# Editing a minibinder against a ketosteroid isomerase homolog

The target is a ketosteroid isomerase homolog from Catalinimonas alkaloidigena, or possibly one domain of it.

Target sequence: MMELTKKQVVAAEEALIAAMRRNDAEALDPMLHDALIFHTPDGQRVTKAMDLDAHRSGGMVVHTFEVRERHVEIVGDTAVLSFHLNGSASVFGQPMDGQFRYLRVWKWLDRRLQVIGGSFIRIE

Starting binder sequence: MFYMDKEFFENLPKALAEMSLETLEKHADRIKDALKNDSPDSPEFKELLKTFEKEIKKKKKEEKKNQ

A model of the two together, with the target as the first chain:
Amino acid sequence: MMELTKKQVVAAEEALIAAMRRNDAEALDPMLHDALIFHTPDGQRVTKAMDLDAHRSGGMVVHTFEVRERHVEIVGDTAVLSFHLNGSASVFGQPMDGQFRYLRVWKWLDRRLQVIGGSFIRIE
Amino acid sequence: MFYMDKEFFENLPKALAEMSLETLEKHADRIKDALKNDSPDSPEFKELLKTFEKEIKKKKKEEKKNQ
């Protein structure tokens, strides 16, 4: 088994962000583990199916996803990411803007990196 | 960054009122598919659909009134 690198994790994260900006559920599907759990700022639990359905809904338009202060820690076959996201989107015509602190966990499984969990909180 | 909290749902009817009937029905069909096939237990998608269906019914009633 090849050792997981920060370059691989960063590339996977950038591909994920790009697919989310396009609402590309087909590209997202293999990047998300079936058992994924993600928490939102108001305490909701989001599954992979819910996340893909949000992107399929046709209601989300991303204007800005700016990632900064990205930190990557590798623990064996697992990577823990922390970053700030400055986001601007419209959701069914409602503006949704904010700054968030993300925690995202990637794991090397089935010969690819997959997101297995995370959370984000609102910070200003 | 996408999530649908209490404030989102409180303001949703205003946003939907600005949409055409065609756009509303297109979104509602996608939400129905999600509830049927992928996310049947999502309270957020259930509330989303309920709000869409209410606005669709309202716009159809207004069309009949104006005929």

All structures and binding outcomes here are computed predictions, and none has been measured.

## 1. Phe45Ile

The binder's Phe45, in helix 3, rests against the target's Asp53. What does Phe45Ile do to the starting design, our first reference?

Prediction: The variant scores far below the reference and has no reliable bound arrangement. A short, branched side chain probably cannot fill the ring's space.

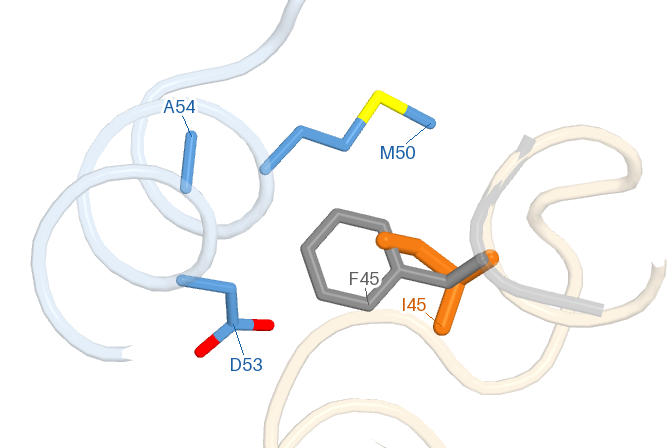
Phe45Ile overlaid on the earlier pose near target Met50, Asp53 and Ala54, with the old side chain gray, the new one orange and target residues blue. Dashes in these pictures mark polar contacts in a single prediction; the text follows the consensus of the predictions, so the two can differ.

## 2. Tyr3Ile

Tyr3, in the binder's opening loop, touches the target's Thr40, Pro41, Asp42, Phe100 and Phe120. How does Tyr3Ile fare?

Prediction: The edit is predicted to diminish binding. Ile3 retains the target's Pro41 and both phenylalanines but loses Thr40 and Asp42, suggesting that tyrosine's broad ring covers this patch better.

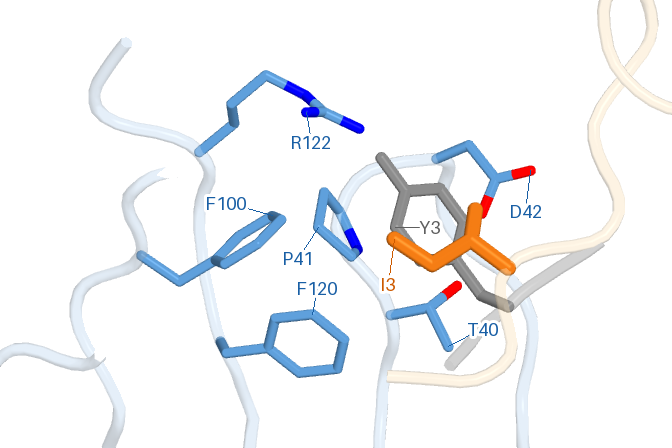
Tyr3Ile with target Thr40, Pro41, Asp42, Phe100 and Phe120.

## 3. Phe2Arg

The neighboring Phe2 lies against the target's Met60 and Val91. What follows from Phe2Arg?

Prediction: By the model, this variant is much less likely to bind, and its placement is uncertain. These nonpolar partners presumably offer little to a charged side chain.

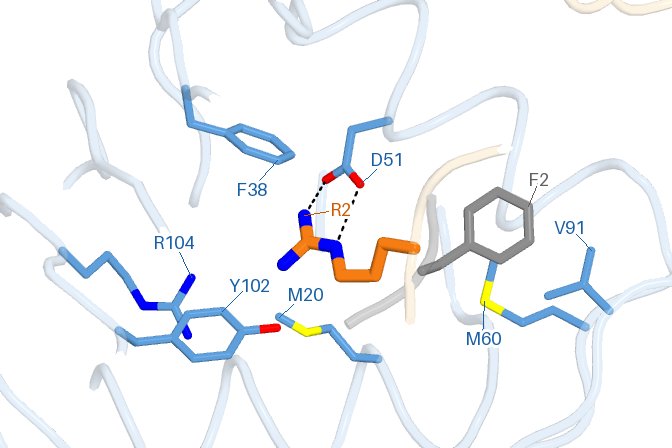
Phe2Arg with target residues including Met60 and Val91.

## 4. Met1Ile + Tyr3Ala

The binder's Met1 contacts the target's Phe65, Leu85, Gly87, Met96 and Phe100, and its backbone hydrogen-bonds to Tyr102. Tyr3 covers the patch around target Pro41. What about Met1Ile + Tyr3Ala?

Prediction: The pair is inferior by the score. Ile1 moves to the target's Phe38 and Asp51, while Ala3 keeps only Thr40. The loop seems to lose its fit, though neither edit can be blamed individually.

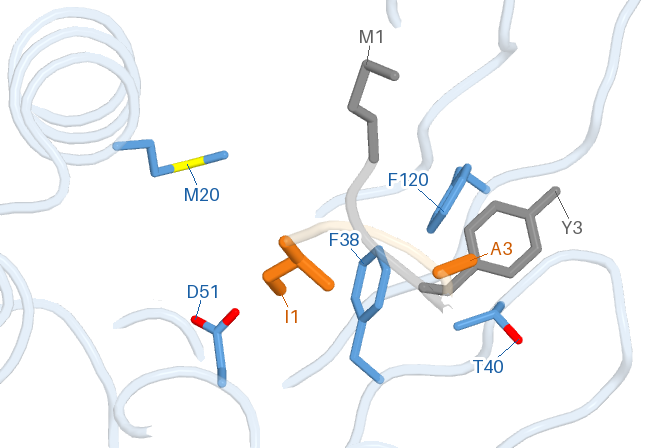
Met1Ile + Tyr3Ala, with the old binder overlaid on the new pose, near target Phe38, Thr40 and Asp51.

## 5. Met1Phe

Met1 sits in the largely nonpolar pocket around the target's Phe65 and Phe100. How does Met1Phe compare?

Prediction: The variant scores about level with the reference, which stays. Phe1 keeps only the backbone hydrogen bond to target Tyr102, so methionine's side-chain contacts may be dispensable.

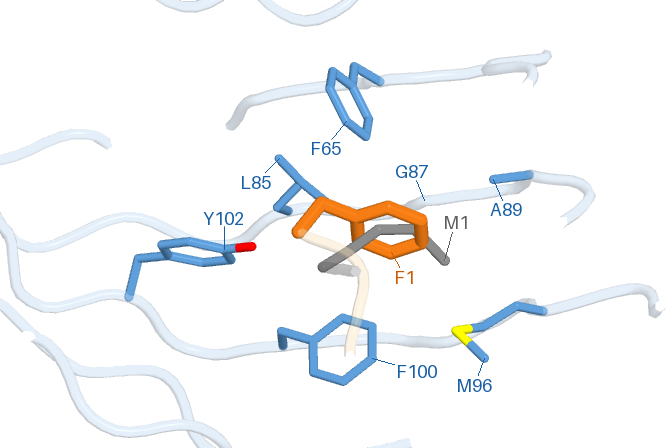
Met1Phe with target Phe65, Leu85, Met96, Phe100 and Tyr102.

## 6. His27Tyr

His27, in binder helix 2, hydrogen-bonds to the backbone of the target's Ser57 and touches Gly58 and Phe92. What is the effect of His27Tyr?

Prediction: Modelled binding is essentially unchanged, and His27 remains. Tyr27 bonds to the backbone of target Gly58 instead and contacts Gly58, Gly59 and Phe92. Either polar ring appears to serve.

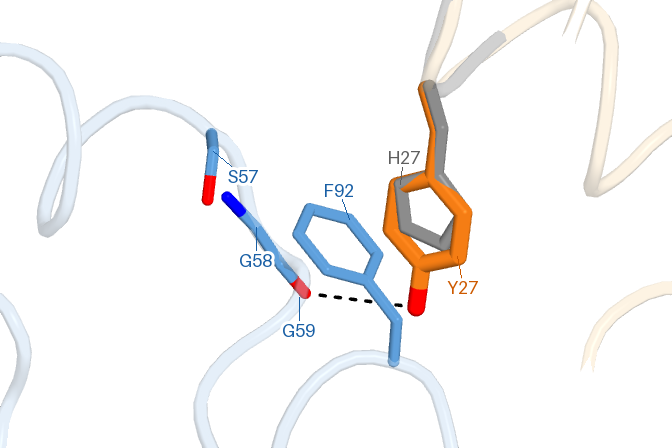
His27Tyr with target Ser57, Gly58, Gly59 and Phe92.

## 7. Arg30Lys + Ser42Asp

The binder's Arg30, in helix 2, meets the target's Ser57, while its loop residue Ser42 grazes target Met50. What does Arg30Lys + Ser42Asp do?

Prediction: The pair is predicted to boost binding and becomes the reference. Lys30 keeps its predecessor's contact, and binder Asp42 settles against target Met50. The binder's Phe2, Glu44 and Phe45 also gain interactions with the target's His55, Gln44 and Ala54, respectively. A closer overall fit may explain the gain, but the two edits' contributions cannot be separated.

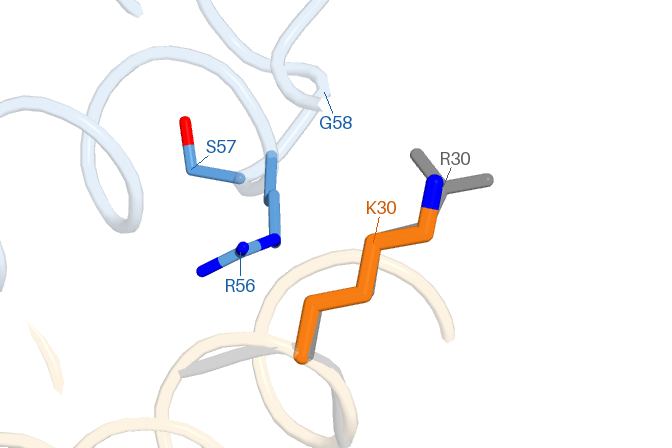
Arg30Lys with target Arg56, Ser57 and Gly58.

## 8. Ala15Glu

Ala15, in binder helix 1, only brushes the target's Phe92, Gly93 and Gln94. How does Ala15Glu fare?

Prediction: It scores below the new reference. Glu15 reaches target Gly93 and Gln94, but binder Met4 loses its backbone hydrogen bond to target Gln44. The longer side chain may nudge the binder out of position.

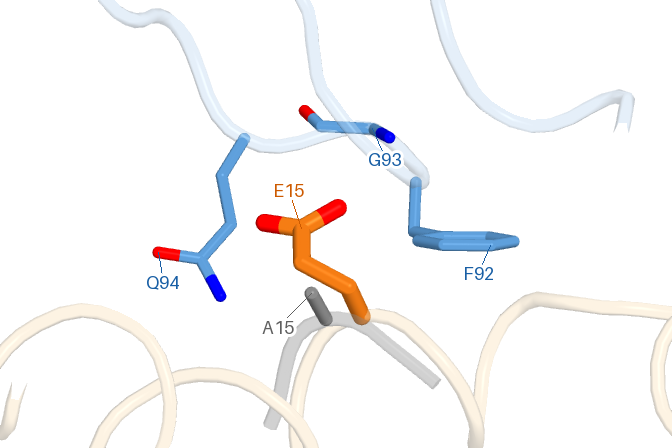
Ala15Glu with target Phe92, Gly93 and Gln94.

## 9. Phe2Pro + Tyr3Ile

The binder's Phe2 now touches the target's His55, Met60, Val62, Ala89 and Val91. Tyr3 holds its usual patch and hydrogen-bonds to target Arg122. What comes of Phe2Pro + Tyr3Ile?

Prediction: The model finds binding less likely. Pro2 reaches only the target's Ala54, Met60 and Val91, Ile3 loses Thr40 and the Arg122 bond, and binder Met1 shifts. Tyr3Ile was unfavorable alone, so proline's share is unclear.

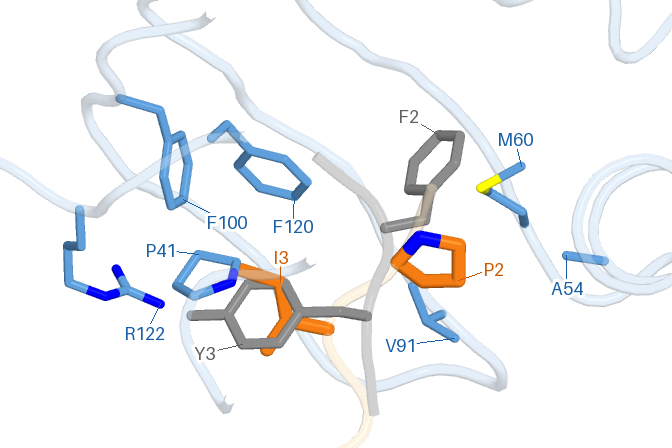
Phe2Pro + Tyr3Ile with target Pro41, Met60, Val91, Phe100, Phe120 and Arg122.

## 10. Ala15Leu

The binder's Ala15 lies at the edge of the target's Phe92–Gln94 turn. What happens with the nonpolar edit Ala15Leu?

Prediction: This variant is inferior by the score. Leu15 contacts target Gln94, but binder Phe8 loses its backbone hydrogen bond to that residue. Since glutamate also scores lower, size may matter more than charge here.

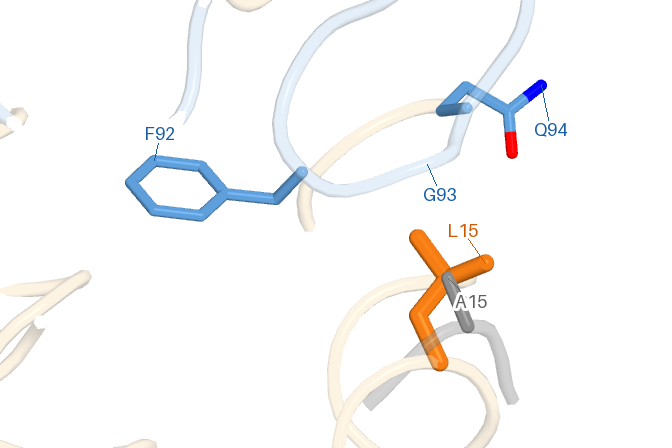
Ala15Leu with target Phe92, Gly93 and Gln94.

## 11. Phe45Met

The binder's Phe45 now rests on the target's Asp53 and Ala54. What does Phe45Met change?

Prediction: Computed binding diminishes. Met45 keeps only target Asp53, and binder Phe2 loses target His55 and Val62. Like isoleucine, methionine is nonpolar but lacks the flat ring that seems to fit here.

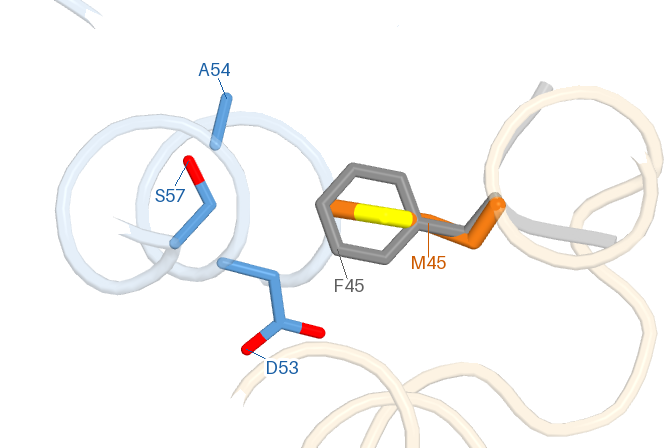
Phe45Met with target Asp53, Ala54 and Ser57.

## 12. Leu12Thr

Leu12, in binder helix 1, has only glancing contact with the target's Phe92 and Gln94. How does Leu12Thr compare?

Prediction: The variant falls far below the reference in score, with no dependable pose. Such light contacts do not explain the drop, but leucine may support the binder's own hydrophobic core.

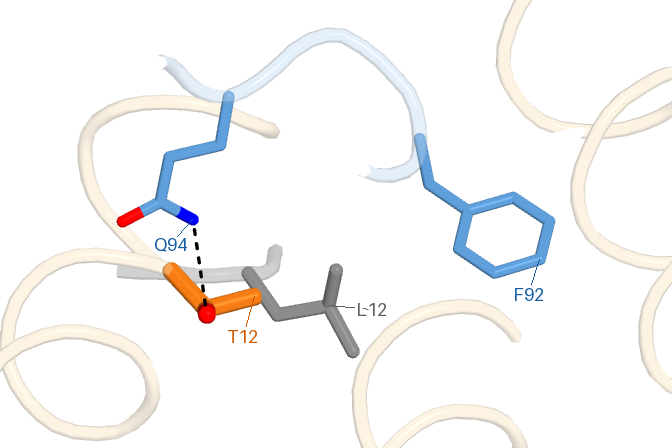
Leu12Thr with target Phe92 and Gln94.

## 13. Leu48Ser + Phe52Leu

Leu48 and Phe52, in binder helix 3, both press against the target's Phe92. What follows from Leu48Ser + Phe52Leu?

Prediction: Together they are predicted to diminish binding sharply, leaving the binder's position unresolved. Shrinking both probably strips nonpolar cover from the target's ring, though either edit could dominate.

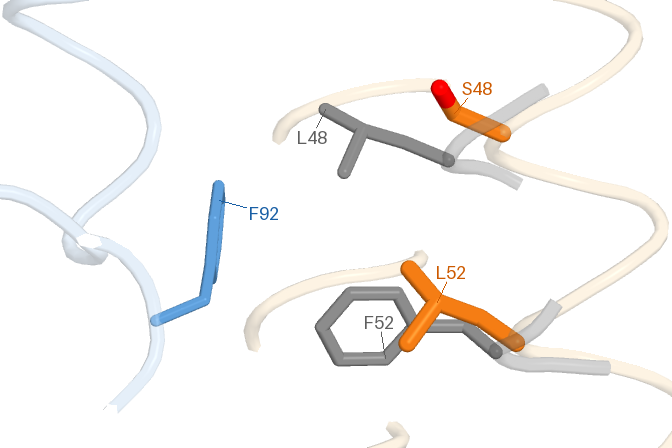
Leu48Ser + Phe52Leu overlaid on the earlier pose beside target Phe92.

## 14. Leu12Gln

The binder's Leu12 skims the target's Phe92 and Gln94. What about Leu12Gln, which is closer to leucine in size than threonine is?

Prediction: Binding is far less likely by the model, and again no trustworthy pose emerges. Two polar replacements with the same result suggest that this position needs hydrophobic character.

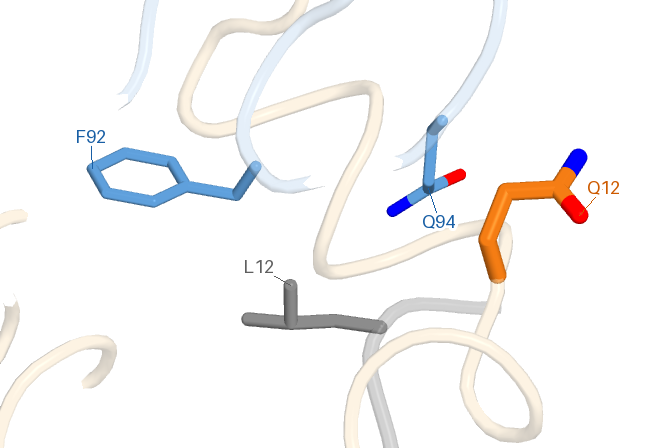
Leu12Gln overlaid on the earlier pose near target Phe92 and Gln94.

## 15. Ala34His

Ala34, in binder helix 2, sits against the target's Asp53. What is the effect of Ala34His?

Prediction: The variant is greatly inferior by the score. His34 touches target Asp53 and Ser57, but the binder's first three residues each lose a contact, and its Asp5 nears the like-charged target Asp42. The bulky ring probably forces the binder to shift.

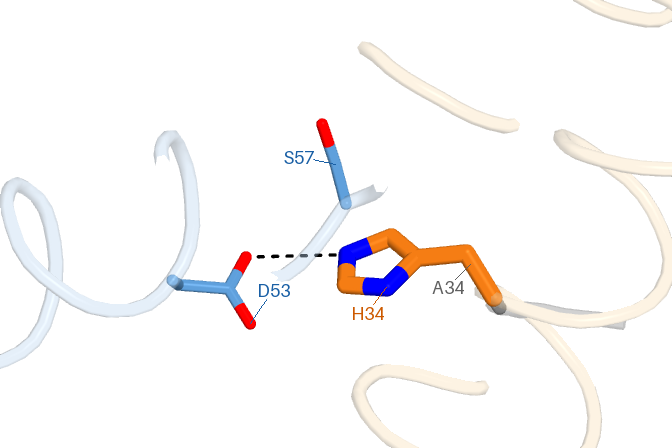
Ala34His, with the old binder overlaid on the new pose, near target Asp53 and Ser57.

## 16. Asp38Gln + Phe45Ile

Asp38, in binder helix 2, forms a salt bridge with the target's Arg56 but lies against its negatively charged Asp53. Binder Phe45 touches target Asp53 and Ala54. How does Asp38Gln + Phe45Ile fare?

Prediction: The pair scores far below the reference. Gln38 hydrogen-bonds to target Arg56, while Ile45 loses Ala54 and binder Asp42 approaches target Asp53. Phe45Ile alone was very costly, so this says little about glutamine.

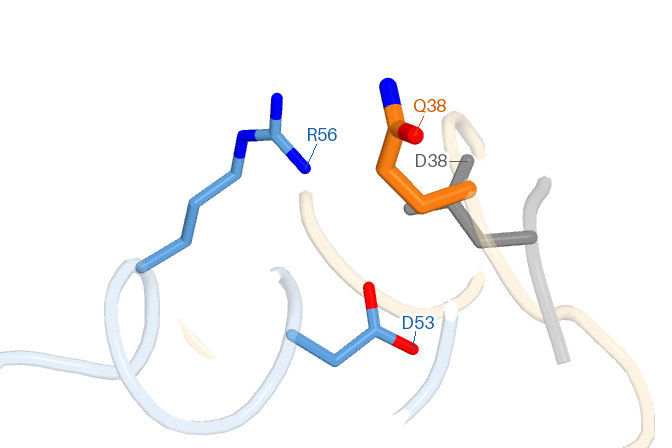
Asp38Gln with target Asp53 and Arg56.

## 17. Asp38His

The binder's Asp38 faces both attraction from target Arg56 and repulsion from target Asp53. What does Asp38His do?

Prediction: It scores above the reference and replaces it. His38 touches and hydrogen-bonds to both target residues. Histidine can donate and accept hydrogen bonds without a negative charge, which plausibly outweighs losing the salt bridge, binder Phe2's contact with target His55 and binder Tyr3's bond to target Arg122.

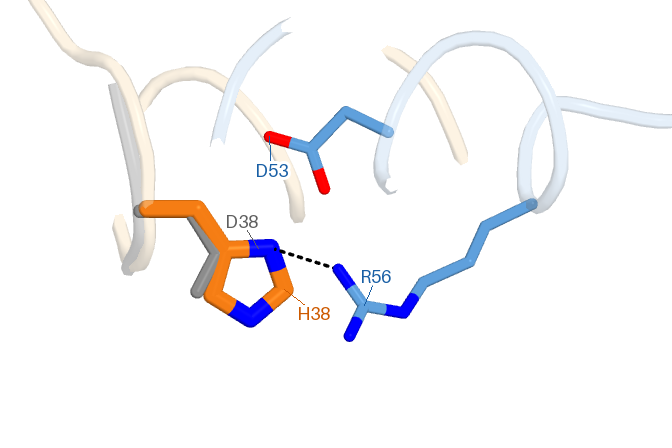
Asp38His with target Asp53 and Arg56.

## What this target wants from a binder

The best design carries Arg30Lys + Ser42Asp + Asp38His. It scores far above the start, and its interface is predicted with confidence.

Final binder sequence: MFYMDKEFFENLPKALAEMSLETLEKHADKIKDALKNHSPDDPEFKELLKTFEKEIKKKKKEEKKNQ

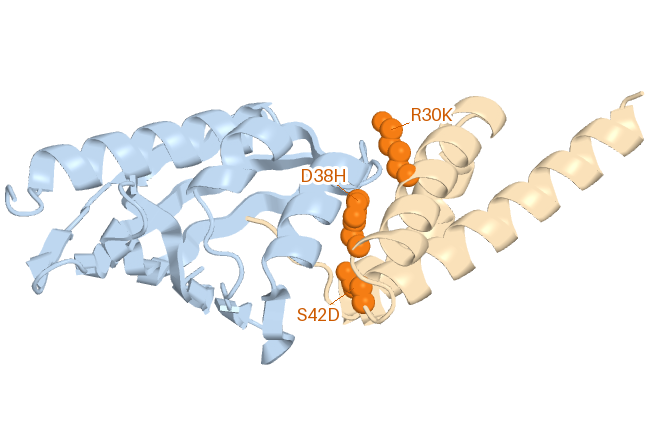
The final complex, with the target pale blue, the binder pale orange and side chains that differ from the start as orange spheres.

The predictions favor aromatic rings at three binder positions: Phe2 against target Met60 and Val91, Tyr3 across target Pro41, Phe100 and Phe120, and Phe45 over target Asp53 and Ala54. They also favor keeping Leu48 and Phe52 around target Phe92, and the hydrophobic Leu12 despite its slight contact.

Along the target's Met50–Ser57 helix, the model prefers His38, which can bond to both Asp53 and Arg56, and the binder's Lys30 and Asp42 as a pair. Binder positions 15 and 34 do best with alanine, while position 1 tolerates phenylalanine and position 27 tyrosine.

The predictions argue against replacing those three rings with nonaromatic side chains, making position 12 polar, or adding bulk at 15 and 34, where new local contacts come with losses elsewhere.